Q: The target is the lactose/cellobiose-specific IIB subunit of a bacterial phosphotransferase system.

Target sequence: MKKILVATGTSVNKMKFAVETIKNYCANKNVECEVKGVNIYEMKLEEENPDVLVVIGPSDIKTDIPIIMGTAFITKMGMDKTCDEILSHL

Starting minibinder sequence: SNLSKKEKEKIIKKVLKKLRKELKKALIESFSDDMSEEEKKRKIKLFGNQFIQAAAHLTQYFFSGEIKTEEQFEDGAEVIKESLIDMRQ

This is the structural model for those sequences.
Amino acid sequence: MKKILVATGTSVNKMKFAVETIKNYCANKNVECEVKGVNIYEMKLEEENPDVLVVIGPSDIKTDIPIIMGTAFITKMGMDKTCDEILSHL
Amino acid sequence: SNLSKKEKEKIIKKVLKKLRKELKKALIESFSDDMSEEEKKRKIKLFGNQFIQAAAHLTQYFFSGEIKTEEQFEDGAEVIKESLIDMRQ
């Protein structure tokens, strides 16, 4: 099963919008995936081992895992484009 | 109406300056009495970086023409404000 990790510097509860938006997008596209939100300062990226990492906020994360900037979930503009990009890595 | 690049730059500067002031005030008001100086500094840095990214995204939409009017740009700034204030908690 493909895994999407959503990382932000805020509490897990505050990332719920982004996680639910991505989950709904996957369901509407009939894409089977796991979507999980984590605190970027507490995440254990090697243990999570996602297919794609969505970062809301700044980061200097060094990884071979594809990183997608989740700025659209703050501005609420271009969320479909961001979700398409996320799905392109699954 | 068709806004020139210079007119858009003036609108961007005005609107984003107001937004930054409002977000800074909201962030400072969220600090508790027992919050350490290190935690305050971390929150200021995070909030500032999120503002910069969101503002750049909105500005790109204004220059591309997907947002066409000053009112639409102001509405976008209000969405950013609501999103970042909500994420503060």

A: All the structures and outcomes here are computed predictions, untested by experiment.

Q: Following Phe47→His/Asn49→Glu, how does the binder compare with the starting design?

A: It is predicted to bind better and becomes the baseline. Both positions lie in helix 2. Position 47 has no steady target contact before or after, and Glu49 rests against target Pro58 as Asn49 did. Binder Ile67 now reaches target Met77, while binder Leu46 leaves target Gly9. Neither edit can be credited alone.

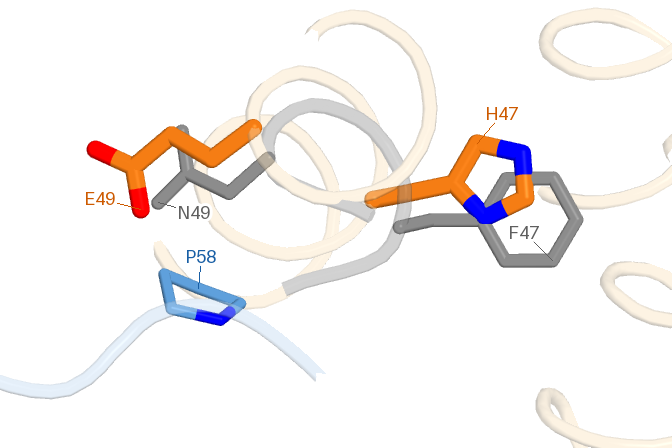
Phe47→His/Asn49→Glu is shown with old side chains in gray, new ones in orange and target Pro58 in blue. These views use one predicted model apiece and draw its polar contacts as dashes; the description keeps to bonds found in a majority of the models.

Q: Would Glu71→Lys count as affinity-maturing?

A: No, predicted affinity stays flat, and the baseline stands. Neither side chain at this helix 3 position steadily touches the target, which may be why reversing the charge matters little.

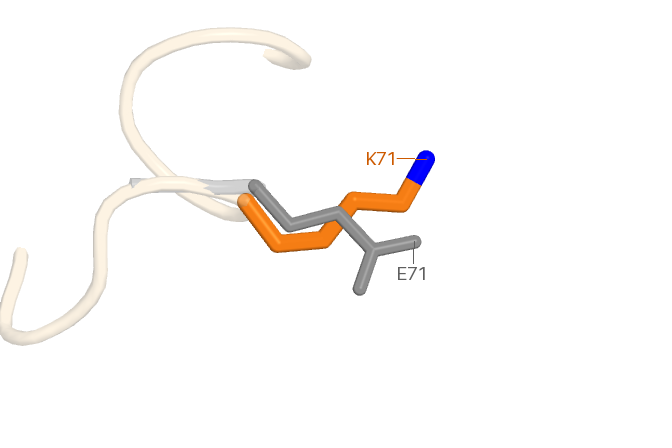
Glu71→Lys is shown, with no target residue close enough to draw.

Q: Does Gln53→Arg/Met87→Val favor binding or disfavor it?

A: The prediction is that it disfavors binding. In helix 2, Gln53 lies against target Gly57 and Pro58, whereas arginine only grazes target Ser59, Met69 and Thr71. In helix 3, Met87 makes backbone hydrogen bonds to target Thr10 and Ser11 and touches target Ser11, Lys14 and Ile74; the shorter valine keeps none of this. A new hydrogen bond from binder Gln50 to the backbone of target Ile56 apparently cannot compensate.

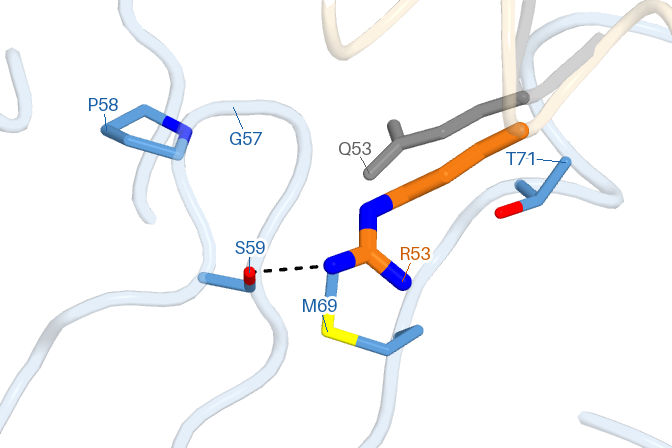
Gln53→Arg is shown with target Gly57, Pro58, Ser59, Met69 and Thr71.

Q: With Ile85→Lys, would the binder hold the target more firmly or less?

A: More firmly, as modelled, so this edit joins the baseline. Position 85, in helix 3, has no steady target contact with either side chain. Binder His47 now settles against target Thr10, so the benefit may be indirect.

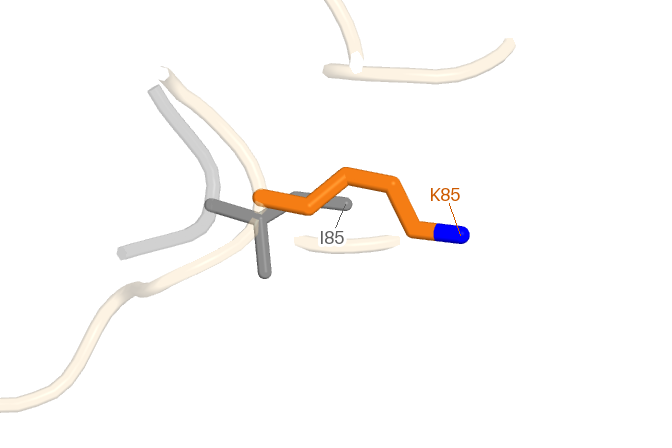
Ile85→Lys is shown, with no target residue within drawing range.

Q: A colleague asks how Leu27→Ala/Phe31→Leu affects binding. What is your view?

A: This candidate is expected to bind more poorly. Position 27 in helix 1 and position 31 in a loop never steadily touch the target. Binder His47 loses target Thr10, though binder Arg42, Leu46 and Asp86 gain contacts. Smaller side chains might support the binder's fold less well, but the contacts give no clear explanation.

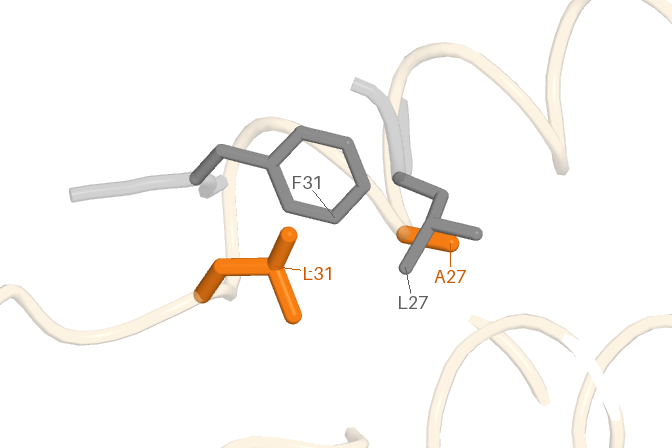
Leu27→Ala/Phe31→Leu is shown, with no target residue near enough to draw.

Q: How does Val79→Ile compare with the baseline?

A: It binds worse in the prediction. Val79, in helix 3, sits against target Thr75 and Lys76, and isoleucine keeps only Lys76. Binder His47 also loses target Thr10. The extra carbon may fit this spot less well.

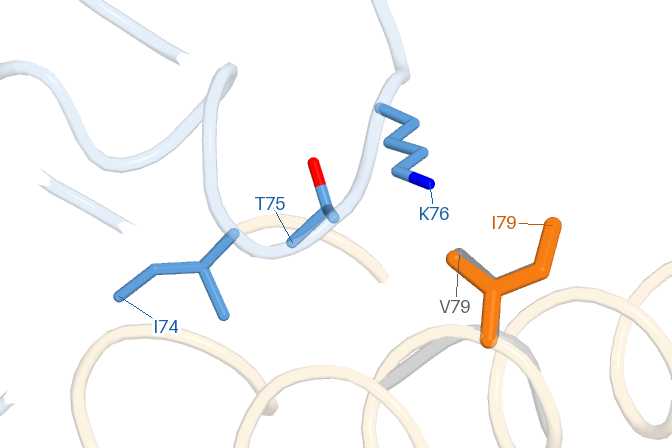
Val79→Ile is shown with target Ile74, Thr75 and Lys76.

Q: Would His57→Leu/Val79→Ile mature affinity?

A: No, it erodes predicted affinity severely, and the binder cannot be placed on the target with confidence. In the baseline, His57 in helix 2 nestles among target Thr71, Ala72, Thr75 and Met77 and hydrogen-bonds to Thr75, which a leucine side chain cannot do. Val79→Ile alone does less harm, suggesting that losing His57 adds substantially to the damage.

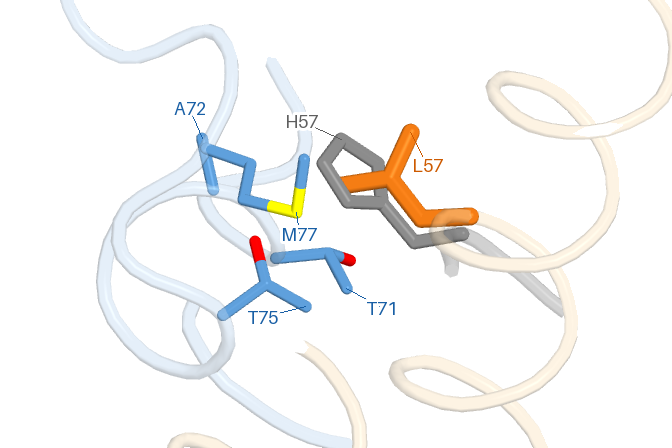
His57→Leu is shown with target Thr71, Ala72, Thr75 and Met77.

Q: Is Gln50→Asn favorable or unfavorable for binding?

A: Unfavorable, as computed. Gln50, in helix 2, hydrogen-bonds to target Thr10 and touches both it and target Ile74. Asparagine, one carbon shorter, keeps only Ile74. Binder His47, Gln53 and Ile67 also lose contacts while Asp86 and Met87 gain some, so the cost may lie in the wider rearrangement.

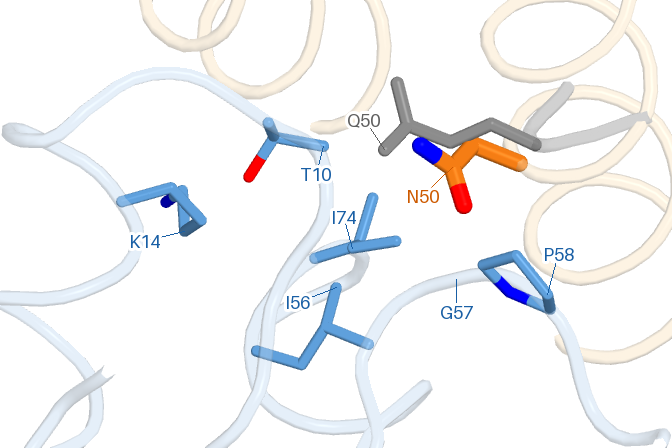
Gln50→Asn is shown with target residues including Thr10, Lys14 and Ile74.

Q: Would Gln50→Tyr/Asp86→Gly give a firmer or a looser hold?

A: A far looser one is predicted, and the binder shifts on the target. The bulky tyrosine leaves target Thr10 and Ile74 for Gly57, Pro58 and Met69. In helix 3, Asp86 hydrogen-bonds to target Asn13, whereas glycine merely brushes target Gly9. Binder Arg42 gains a salt bridge to target Asp60 and binder Leu46 moves to target Ser59 and Asp60, but binder His47 and Glu49 lose their contacts. Either edit could be responsible.

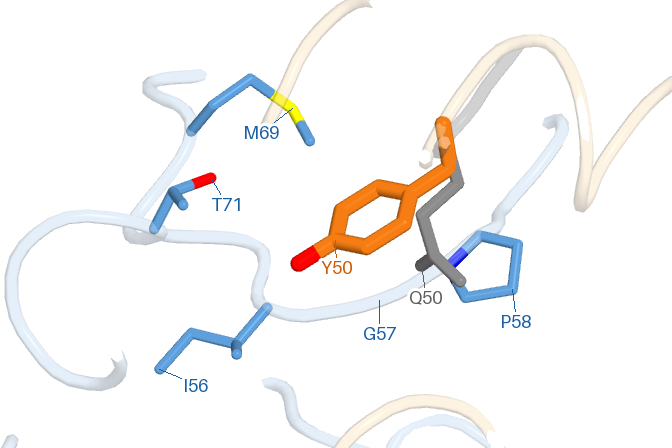
Gln50→Tyr is shown with target Ile56, Gly57, Pro58, Met69 and Thr71, the old binder laid onto the new pose.

Q: My colleague also wonders about Gln50→Ser/Arg88→Met. Does binding change?

A: Predicted binding is comparable, so the baseline stays. Serine gives up target Thr10 and Ile74 and only skims Gly57 and Pro58, while binder Met87 picks up target Ile74. Position 88, in helix 3, has no steady contact either way. The Gln50 hydrogen bond thus seems dispensable, at least in this pairing.

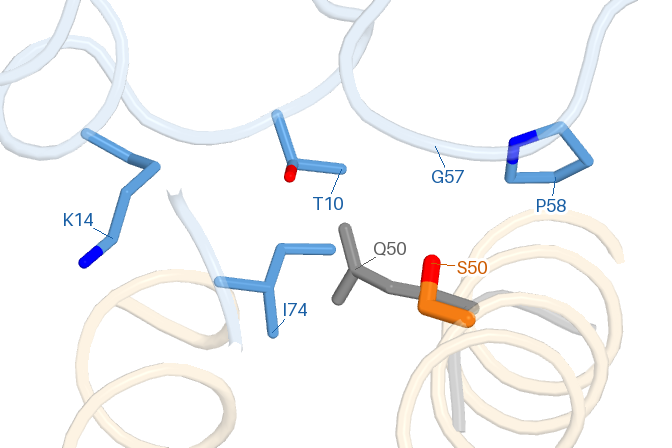
Gln50→Ser is shown with target Thr10, Lys14, Gly57, Pro58 and Ile74.

Q: Following Asp86→Glu, how does binding compare with the baseline?

A: It is computed to be worse. The longer acid trades the hydrogen bond and packing with target Asn13 for a salt bridge to target Lys14. Binder Gln53, Ser83 and Met87 gain contacts, but Leu46, His47 and Gln50 each lose an interaction with target Thr10. Reach appears to matter here even with charge unchanged.

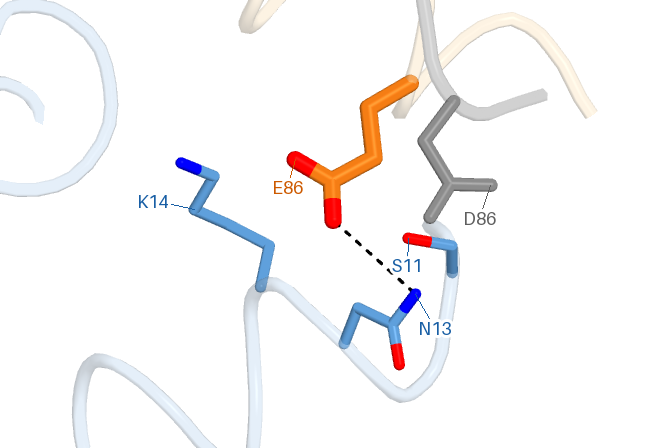
Asp86→Glu is shown with target Ser11, Asn13 and Lys14.

Q: Is His47→Asn/Gln53→His affinity-maturing?

A: No, modelled affinity falls. Asn47 lacks histidine's contact with target Thr10, and His53 exchanges packing against target Gly57 for glancing contact with target Pro58, Met69 and Thr71. Among other shifts, binder Gln50 loses its hydrogen bond and binder Ile67 leaves target Met77. The two edits' effects cannot be separated.

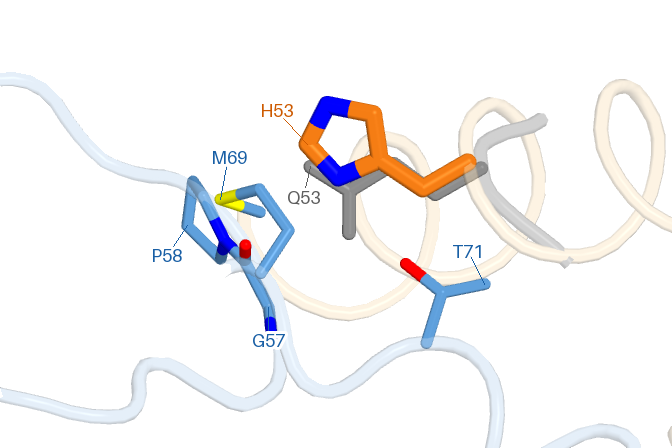
Gln53→His is shown with target Gly57, Pro58, Met69 and Thr71.

Q: Does Tyr61→Met favor binding or disfavor it?

A: It strongly disfavors predicted binding. Both side chains at this helix 2 position lie against target Met77, so the contacts do not explain the drop. A broad, rigid aromatic ring may cover that methionine better than a flexible chain does.

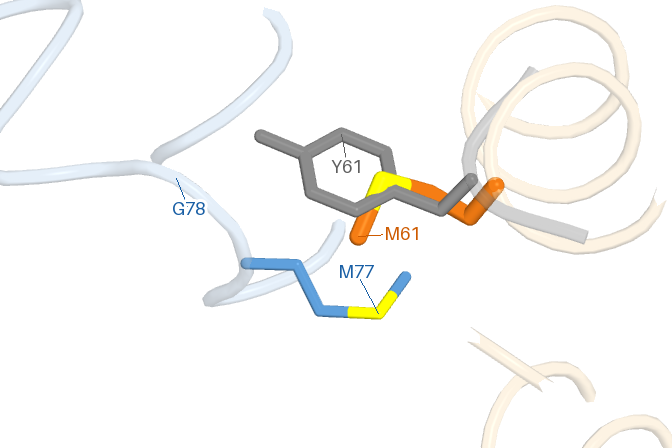
Tyr61→Met is shown with target Met77 and Gly78.

Q: Would Gln89→Arg change how firmly the binder holds on?

A: The expected hold is about the same, and the edit is not kept. This last binder residue only brushes target Thr10 and Val12, and arginine makes no steady contact, so there is probably little to lose.

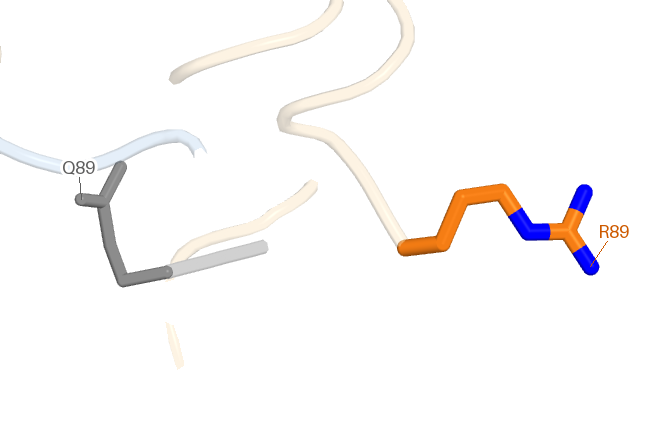
Gln89→Arg is shown with the old binder laid onto the new pose and no target residue close enough to draw.

Q: What should I tell my colleague about Asp86→Tyr/Gln89→Trp?

A: That this candidate is predicted to bind far more poorly, with no reliable bound arrangement. Large aromatics replace the acid that bonds to target Asn13 and the glutamine beside target Thr10 and Val12. They may crowd this largely polar patch, though neither edit is isolated.

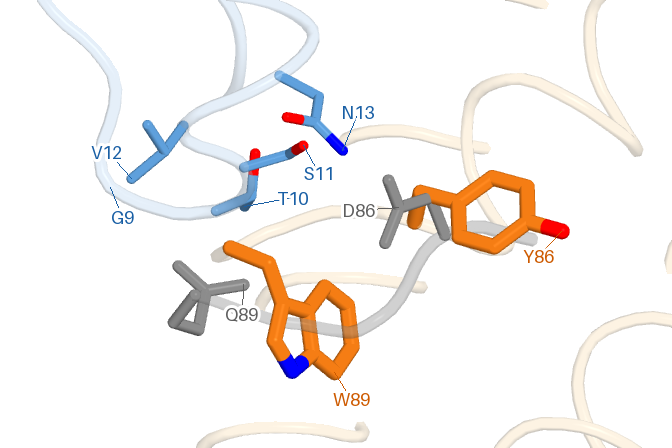
Asp86→Tyr/Gln89→Trp is shown with target Gly9 through Asn13, the variant laid onto the earlier design's pose.

Q: How does His47→Leu/Gln89→Ser compare with the baseline?

A: Its modelled binding is worse. Leu47 does not keep the contact with target Thr10, and binder Gln50 loses its hydrogen bond there. Ser89 just grazes target Ser11. Since position 89 tolerates arginine, the edit at 47 is the likelier cause, but that is an inference.

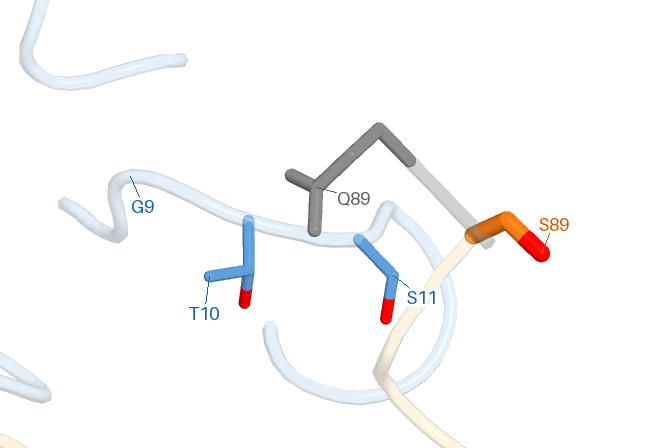
Gln89→Ser is shown with target Gly9, Thr10 and Ser11.

Q: Would Thr59→Ile count as affinity-maturing?

A: Yes, predicted affinity rises, and the edit joins the baseline. Neither side chain at this helix 2 position steadily touches the target. Binder Asp86 nevertheless gains a hydrogen bond to target Ser11 and a salt bridge to target Lys14, while binder Leu46 loses target Thr10. The more hydrophobic isoleucine may adjust how the binder's helices sit together.

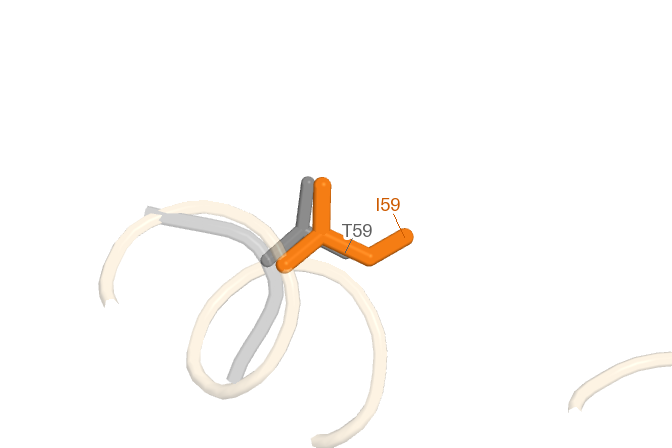
Thr59→Ile is shown, with no target residue near enough to draw.

Q: Which design is best overall?

A: The one carrying Phe47→His/Asn49→Glu/Thr59→Ile/Ile85→Lys. It is predicted to bind far better than the start, with a confidently modelled interface.

Final sequence: SNLSKKEKEKIIKKVLKKLRKELKKALIESFSDDMSEEEKKRKIKLHGEQFIQAAAHLIQYFFSGEIKTEEQFEDGAEVIKESLKDMRQ

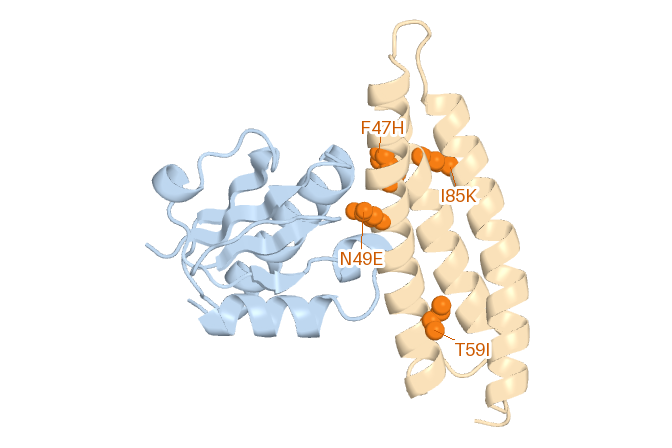
The final complex is shown with the target in pale blue, the binder in pale orange and side chains that differ from the start as orange spheres.

Q: What does this target want from a binder?

A: The predictions favor close packing around target Met77, from binder His57, Leu58, Ile67 and an aromatic Tyr61. Next door, target Thr75 takes a hydrogen bond from binder His57 and aliphatic contacts from binder Val79 and Ile80.

Elsewhere they favor polar side chains. A short acid at binder position 86 engages target Ser11, Asn13 and Lys14. Binder His47 and Gln50 meet target Thr10, although serine at 50 is tolerated alongside Arg88→Met. Binder Gln53 and Glu49 rest against target Gly57 and Pro58, respectively.

They argue against methionine at binder position 61, extra size at 79 or 86, asparagine at 50, and the paired edits that replace His47, Gln53, His57 or Asp86. Positions without steady target contact also deserve attention: Lys85 and Ile59 each improve predicted binding, while shrinking Leu27 and Phe31 together weakens it.